Interviewer: The target is a DUF3892 domain-containing protein from Caldimonas.

Target sequence: MKEYEITCVTLAEGGTGHEHITHIGNLRGKWQLDLDTAISRIHQQLELFYTVDRHTGEHQYLRIVREEGKRPHLRVRAGGRWKDTLLELPPCNEHCALL

Starting nanobody, numbered sequentially: EVQLLESGGGLVQAGDSLRLSCAASGRTSDIQAMGWFRQAPGKEREFVAAINWRGGSTYYADSVKGRFTISRDNAKNTVYLQMNSLKPEDTAIYYCAAALLFVEELVGNPEEYDYWGQGTQVTVSS

Computed backbone of the complex, before any changes:
């Protein structure tokens, strides 16, 4: 199964929460992927997406979250805890090609 | 929104066999792995076996390799643990668990599992 590092996210205009992330991507790799496609690839066990903990180097994986009243979205979970890591990433930019 | 129903526990003698079952219901299409953990009195919960739900790959703790076999029945959304050559040290509460994300190198970590059964007691007397 292929694993990809996420270093940027794109939020919907005016959005501040995980449910407002519309794309995940990698600035160095110059790519981004729409949320629904990312969710589908995770669900089908085709791909995994992770962030790297800057202190330990540990891969921390994005998981599908299903919450009442919200669209399915992605969030980092590590050590049994949900993290705000994705909301702390810089936005993806115009050089990130949609895949 | 996955429910896990365990069955098959009991009291047996050393050397006996026992088969545990765990039936999954609810949003089972979201399950990527199922497994078994056990917890003996005074000990931490430990990994026993797991199966990748779609691919069928199996994983075992060293302490049970060659004696225990995990299998699945996709039509019944059920996973089984066949336990052969049971020893007194296999005495524990056995928990079924289901994961919504399969990461091979993390399969033995209980925090990777999203849903848990209530547990079934297995007691192996000498």
């Amino acid at each position: 199964m292929k694993e990809y590092e996420i270093t940027c996210v794109t939020l919907a205009e005016g959005g501040t929460g995980h449910e407002h992330i519309t794309h995940i991507g990698n600035l160095r790799g110059k790519w981004q992927l729409d949320l629904d496609t990312a969710i589908s690839r995770i669900h089908q066990q085709l791909e995994l997406f992770y962030t790297v903990d800057r202190h330990t180097g540990e891969h921390q994986y994005l998981r599908i979250v299903r919450e009442e009243g919200k669209r399915p979205h992605l969030r980092v979970r590590a050590g049994g805890r949900w993290k705000d890591t994705l909301l702390e990433l810089p936005p993806c930019n115009e050089h990130c090609a949609l895949l | 929104e996955v429910q896990l129903l365990e069955s098959g526990g009991g009291l047996v003698q050393a050397g006996d066999s026992l088969r545990l079952s765990c039936a999954a219901s609810g949003r089972t299409s979201d399950i990527q792995a199922m497994g078994w953990f056990r917890q003996a009195p005074g000990k931490e919960r430990e990994f026993v076996a797991a199966i990748n739900w779609r691919g069928g790959s199996t994983y075992y703790a060293d302490s049970v390799k060659g004696r225990f076999t995990i299998s699945r029945d996709n039509a019944k959304n059920t996973v089984y643990l066949q336990m052969n050559s049971l020893k007194p040290e296999d005495t524990a509460i056995y928990y079924c668990a289901a994961a919504l994300l399969f990461v091979e190198e993390l399969v033995g970590n209980p925090e990777e599992y999203d849903y848990w059964g209530q547990g079934t007691q297995v007691t192996v007397s000498s």

All structures and binding effects here come from computer models, not measurements.

The first candidate changes binder Arg54 to Leu and Leu100 to Glu. What happens?

Designer: Arg54 rests against target Gln45, while Leu100 has no stable partner. Predicted affinity increases, and this becomes the reference, the design that further edits build on. Leu54 still meets Gln45, and Glu100 grazes target Ile64, though binder Asp30 loses its hydrogen bond to target His43. These contacts don't explain the gain.

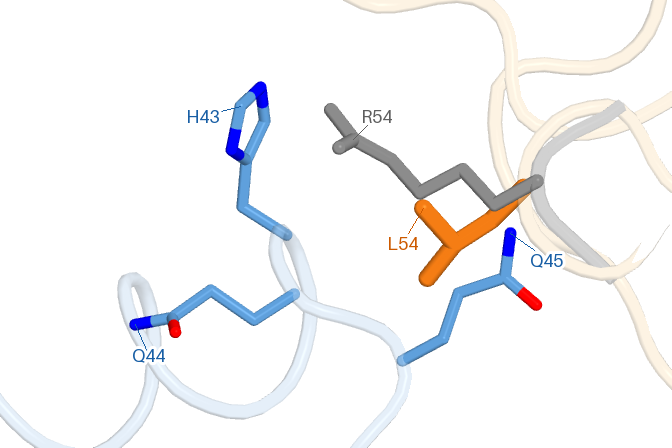
Binder Arg54 to Leu beside target His43, Gln44 and Gln45, with the old side chain gray, the new one orange and target residues blue. Each close-up shows one of several predicted models, with close polar atoms joined by dashes; the description keeps to bonds found in a majority of the models.

Interviewer: What about binder Gln32 to Asn?

Designer: Gln32 hydrogen-bonds to the backbone of target Ile42 and lies against target Gln45. Predicted affinity is far lower, and no reliable binding arrangement emerges. Asn offers the same amide on a side chain one carbon shorter, so reach probably matters here.

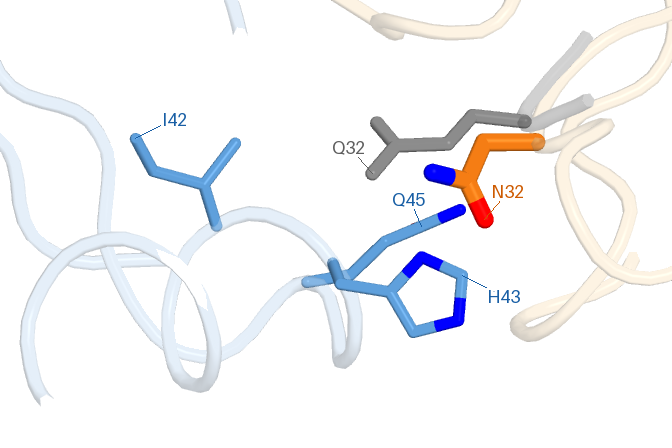
Binder Gln32 to Asn, with target Ile42, His43 and Gln45.

Interviewer: And binder Asp30 to Gln with Tyr113 to Glu?

Designer: Asp30 forms a salt bridge with target Arg66, and Tyr113 brushes target Arg77. The predicted effect is strongly negative, leaving the binder's placement uncertain. Removing the charge that pairs with Arg66 is a plausible cause, but either edit could be responsible.

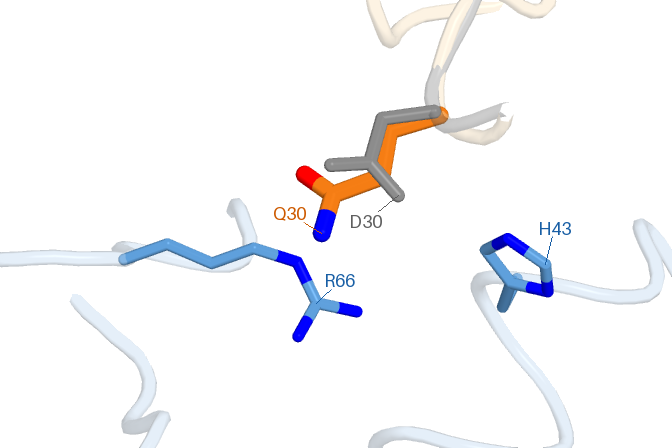
Binder Asp30 to Gln, overlaid on the reference pose near target His43 and Arg66.

Interviewer: Suppose the binder takes Gln32 to His and Asn52 to His.

Designer: Both amides make hydrogen bonds to the target, Gln32 to the Ile42 backbone and Asn52 to Gln45. The pair is expected to reduce affinity sharply. There is no dependable model of the complex, but rigid rings may be unable to reproduce the amides' bonding geometry.

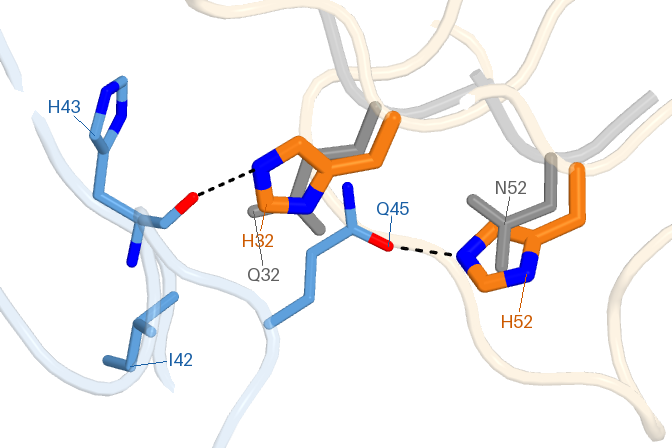
Binder Gln32 to His and Asn52 to His, with target Ile42, His43 and Gln45.

Interviewer: How do binder Ser29 to Ala and Tyr113 to Asp fare?

Designer: Ser29 bonds through its backbone to target His43, and Tyr113 lightly touches target Arg77. Predicted affinity decreases greatly, with no clear pose. Ala retains the backbone groups, so I suspect position 113, where an acid has now featured in two large losses, though never alone.

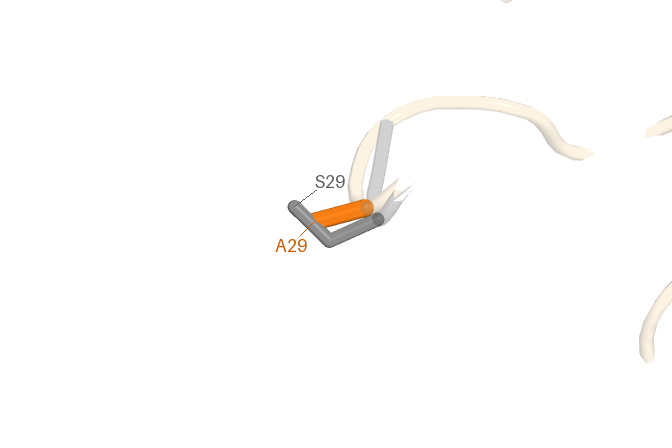
Binder Ser29 to Ala, overlaid on the reference pose.

Interviewer: What of binder Arg27 to Glu with Tyr113 to Thr?

Designer: Arg27 lies against target Arg66, positive beside positive, and Tyr113 skims target Arg77. Predicted affinity is about unchanged, so the reference stays. Glu27 finds no lasting partner, Thr113 keeps the faint contact, and binder Glu112 loses its backbone bond to target Arg63. Any relief from repulsion may be offset by lost contacts.

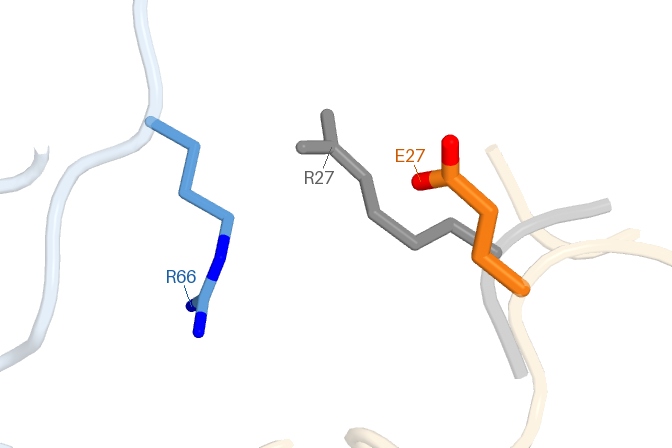
Binder Arg27 to Glu, with target Arg66.

Interviewer: Next, binder Ser29 to Gly and Glu105 to Arg?

Designer: Ser29 has its backbone bond to target His43, while Glu105 sits near another acid, target Glu3. Predicted affinity is higher, and both edits enter the reference. Arg105 makes a salt bridge with Glu3 and both hydrogen-bonds to and leans on target Tyr61. Gly29 keeps the backbone bond, and binder Asp30 regains its bond to His43. Turning repulsion into attraction is the likeliest explanation, although the edits aren't separated.

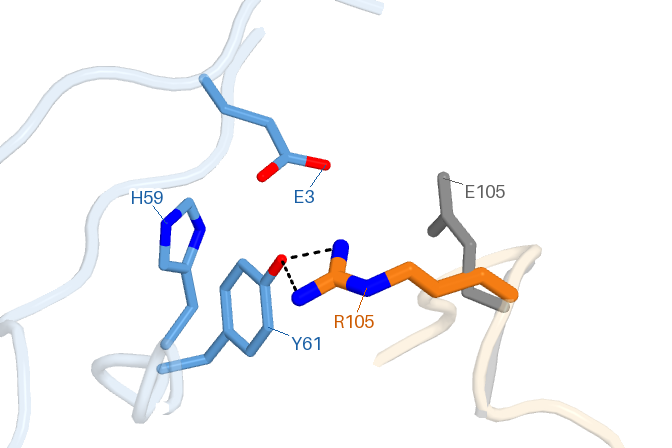
Binder Glu105 to Arg, with target Glu3, His59 and Tyr61.

Interviewer: What does binder Leu101 to Ile do?

Designer: Leu101 nestles against target Leu48, Tyr61 and Arg63. This edit is expected to hurt. Ile touches the same residues, and binder Gln32 even adds a bond to the target His43 backbone, so the contacts don't explain the loss. Perhaps a side chain that branches nearer the backbone fits this surface less well.

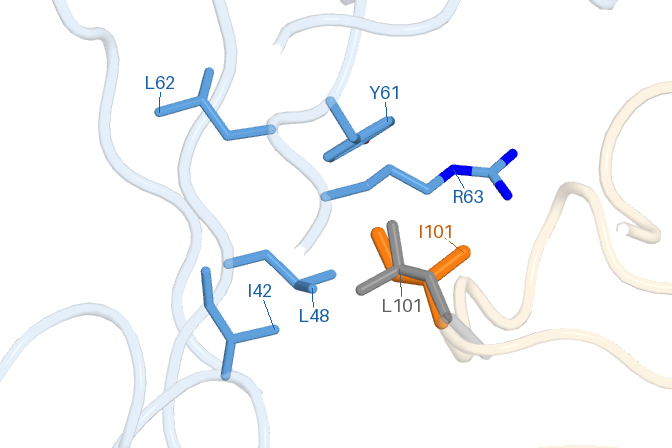
Binder Leu101 to Ile, with target residues including Leu48, Tyr61 and Arg63.

Interviewer: And binder Phe102 to Tyr with Val103 to Leu?

Designer: Phe102 only grazes target Gln45 and Leu48, whereas Val103 sits against target Leu48 and Tyr61. Predicted affinity is much lower. Tyr102 settles onto Gln45 and Leu103 keeps valine's partners, but binder Leu106 comes off Tyr61. The added bulk may disturb how the loop fits around that ring.

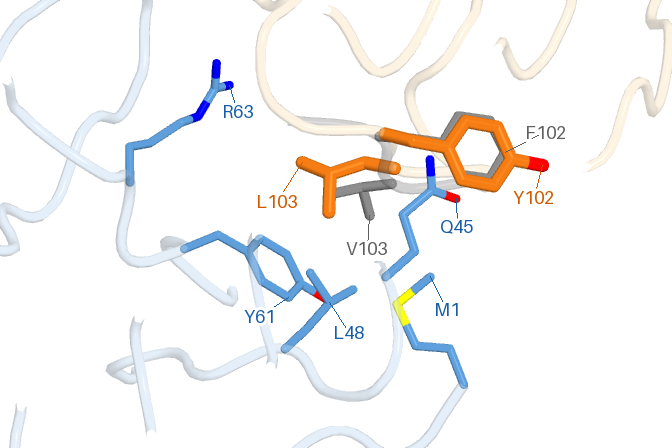
Binder Phe102 to Tyr and Val103 to Leu, near target Gln45, Leu48 and Tyr61.

Interviewer: How about binder Asp30 to Glu and Arg105 to Pro?

Designer: Asp30 engages target His43 and Arg66, and Arg105 holds target Glu3 and Tyr61. Together the edits are expected to hurt badly. Glu30 preserves aspartate's interactions, while Pro105 makes no consistent contact. That points toward position 105, where proline removes the charge and may also constrain the loop.

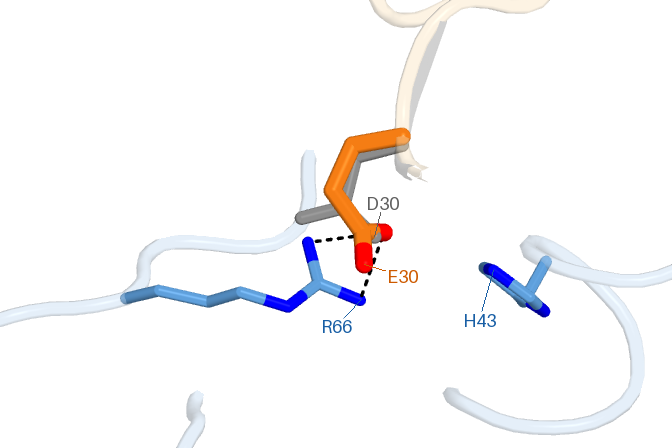
Binder Asp30 to Glu, with target His43 and Arg66.

Interviewer: What if binder Leu101 to Ile comes with Val103 to Gly?

Designer: Both original residues cover target Leu48 and Tyr61, with Leu101 also reaching target Arg63. Predicted affinity decreases steeply. Ile101 keeps its partners, but Gly103 just skims target Met1 and Leu48, and binder Gly29 and Asp30 lose their bonds to target His43. The loss exceeds that from Ile101 alone, suggesting that valine's nonpolar bulk helps seat the binder.

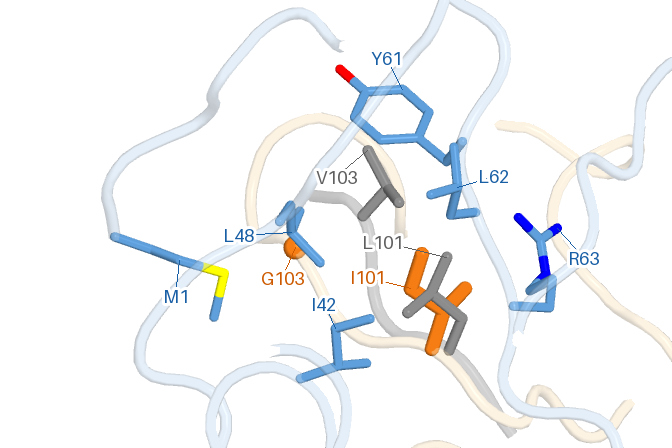
Binder Leu101 to Ile and Val103 to Gly, near target Met1, Leu48, Tyr61 and Arg63.

Interviewer: And binder Leu101 to Ile with Asn52 to Ser?

Designer: Leu101 occupies that same patch, and Asn52 hydrogen-bonds to target Gln45. The predicted effect is large and negative. Ser52 has no stable contact, and Ile101 keeps target Leu48 and Arg63 but loses Tyr61. This too is worse than Ile101 alone, probably because serine is too short to reach Gln45.

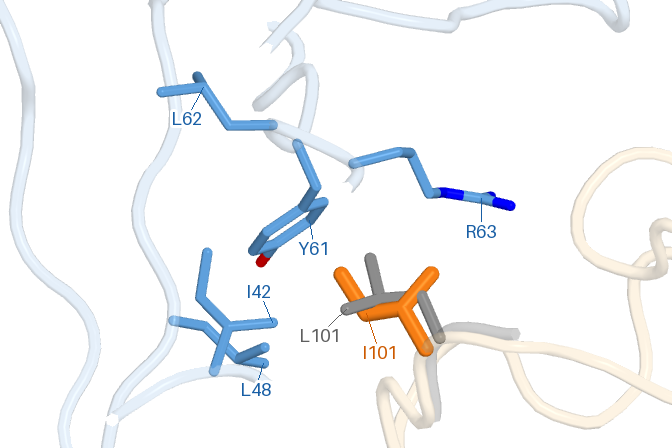
Binder Leu101 to Ile, shown among target Ile42, Leu48, Tyr61 and Arg63.

Interviewer: What follows from binder Asn52 to Trp and Asp114 to His?

Designer: Asn52 bonds to target Gln45, and Asp114 forms salt bridges with target Arg63 and Arg77. Predicted affinity is far lower, and the binder cannot be placed reliably. Tryptophan may crowd a site suited to a small amide, though histidine could contribute too.

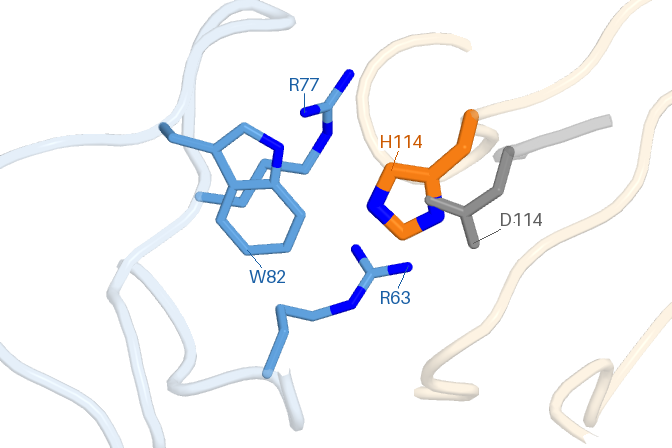
Binder Asp114 to His, with target Arg63, Arg77 and Trp82.

Interviewer: Consider binder Arg27 to Asp with Gly29 to Ala.

Designer: Arg27 adjoins target Arg66, and the Gly29 backbone bonds to target His43. The predicted effect is roughly neutral, so neither edit is kept. Asp27 has no regular partner, and Ala29 only brushes His43. Again an acid at 27 fails to pair with Arg66, suggesting that it is poorly positioned to do so.

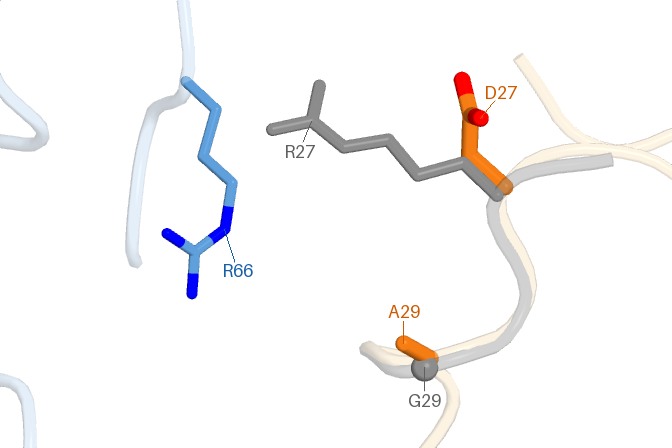
Binder Arg27 to Asp and Gly29 to Ala, with target Arg66.

Interviewer: What about binder Gly29 to Ser and Leu106 to Gly?

Designer: Gly29 bonds to target His43, while Leu106 rests on target Tyr61. These edits are expected to reduce affinity greatly. Gly106 loses the ring, Ser29 scarcely meets His43, and hydrogen bonds from binder Asp30 to His43 and binder Glu112 to target Arg63 disappear. Serine was accommodated at 29 earlier, so the missing leucine is the likelier cause.

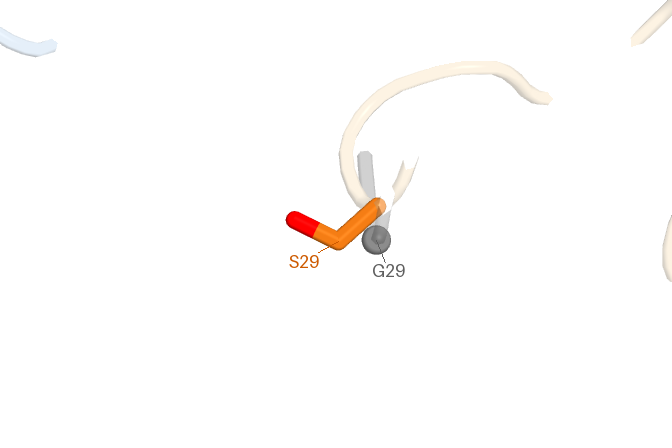
Binder Gly29 to Ser in close-up.

Interviewer: And binder Asp114 to Asn on its own?

Designer: Asp114 pairs with target Arg63 and Arg77. Predicted affinity stays about level, and the reference is retained. Asn114 touches both arginines only faintly, and binder Asp30 loses its bond to target His43. The salt bridges seem to bring little net benefit, perhaps because pairing charges means stripping water from them.

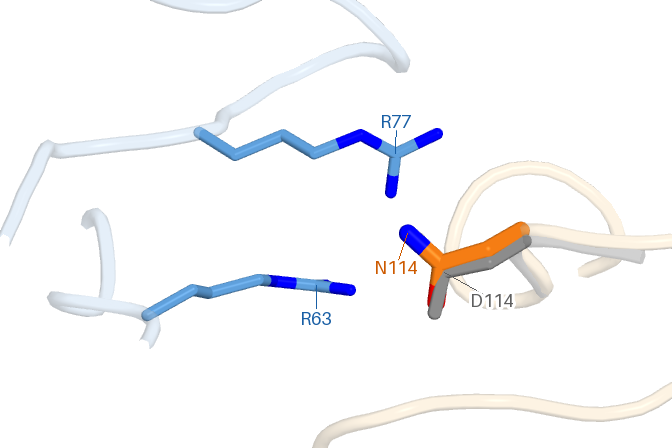
Binder Asp114 to Asn, with target Arg63 and Arg77.

Interviewer: How does the candidate with binder Arg105 to Leu and Glu111 to Leu do?

Designer: Arg105 engages target Glu3 and Tyr61. Glu111 makes a backbone bond to target Arg77 and lies against target Gly79. Predicted affinity decreases sharply, and no trustworthy pose results. Leucine cannot supply arginine's salt bridge or side-chain hydrogen bond, which fits the proline result, but position 111 may share the blame.

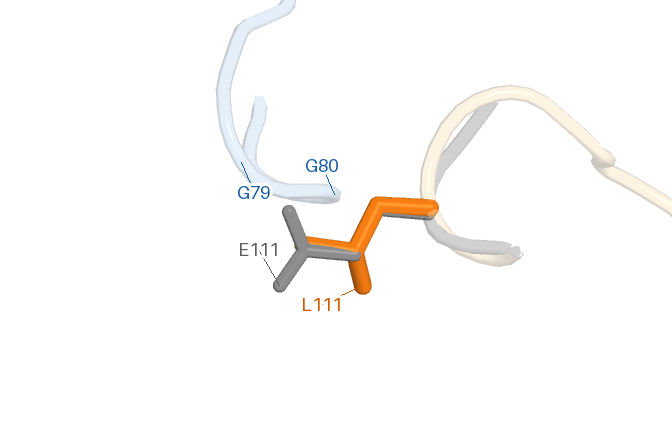
Binder Glu111 to Leu, overlaid on the reference pose near target Gly79 and Gly80.

Interviewer: What about binder Arg27 to Glu with Glu112 to Tyr?

Designer: Arg27 neighbours target Arg66, and Glu112 holds target Arg63 by a salt bridge and a backbone bond. Predicted affinity is lower. Glu27 is again unpaired. Tyr112 keeps the backbone bond and meets target Tyr61, but the salt bridge goes, as does binder Gly29's bond to target His43. Since earlier candidates with acids at 27 were neutral, losing the charge at 112 probably matters more.

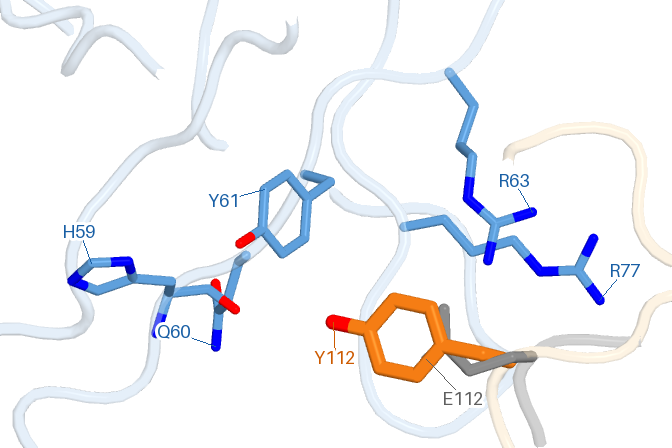
Binder Glu112 to Tyr, with target residues including Tyr61, Arg63 and Arg77.

Interviewer: And binder Asp114 to Glu?

Designer: Asp114 bridges the charges of target Arg63 and Arg77. The edit is expected to enhance affinity, and it joins the reference. Glu114 keeps a salt bridge only to Arg63 but now lies against both arginines. Given the neutral Asn result, the benefit probably comes from the extra carbon's reach and closer fit.

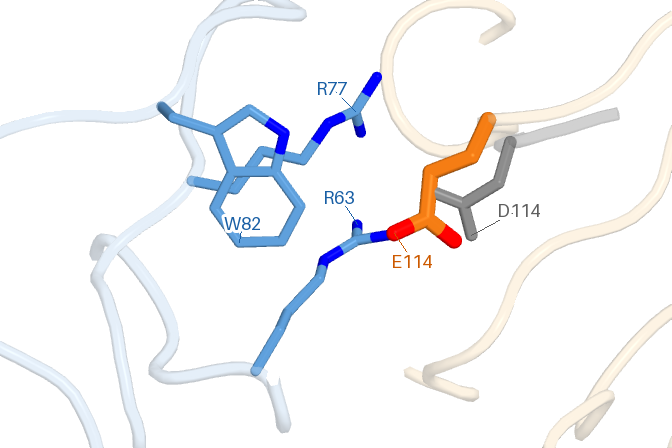
Binder Asp114 to Glu, with target Arg63, Arg77 and Trp82.

Interviewer: Which design is best overall?

Designer: That one, carrying binder Ser29 to Gly, Arg54 to Leu, Leu100 to Glu, Glu105 to Arg and Asp114 to Glu. Its predicted affinity is far higher than the starting nanobody's, and its interface is modelled with confidence.

Final sequence: EVQLLESGGGLVQAGDSLRLSCAASGRTGDIQAMGWFRQAPGKEREFVAAINWLGGSTYYADSVKGRFTISRDNAKNTVYLQMNSLKPEDTAIYYCAAAELFVERLVGNPEEYEYWGQGTQVTVSS

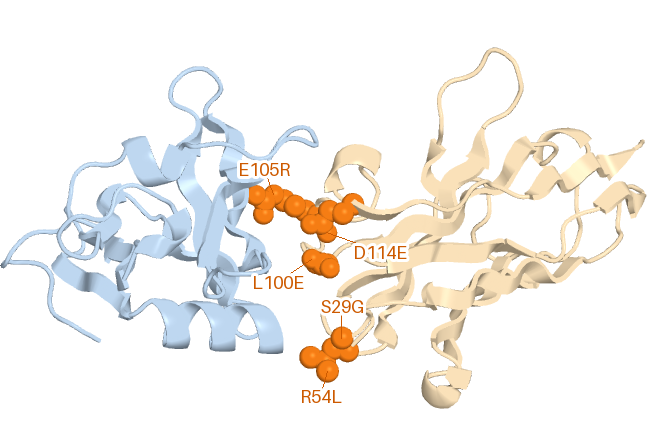
The whole final complex, with the target pale blue, the binder pale orange and side chains that differ from the start as orange spheres.

Interviewer: So what does this target want from a binder?

Designer: The predictions favor a closely fitted nonpolar patch in the binder's CDR3 loop, with Leu101, Val103 and Leu106 covering the surface around target Leu48 and Tyr61. Complementary charges surround it: binder Arg105 facing target Glu3, and binder Glu112 and Glu114 facing target Arg63, with Glu114 also lying along target Arg77.

In the other loops, they favor amides of the proper length, binder Gln32 for the target Ile42 backbone and binder Asn52 for target Gln45, plus an acid at binder position 30 for target His43 and Arg66.

They disfavor shortening binder Gln32 or moving the branch of Leu101. Paired edits, which are less conclusive, also argue against resizing binder residues 52 and 103, stripping the side chain from 106, removing the charge at 105 or 112, and placing an acid at 113. Reversing the charge at binder position 27 shows no predicted benefit, so an opposite charge seems useful only where it actually meets its partner.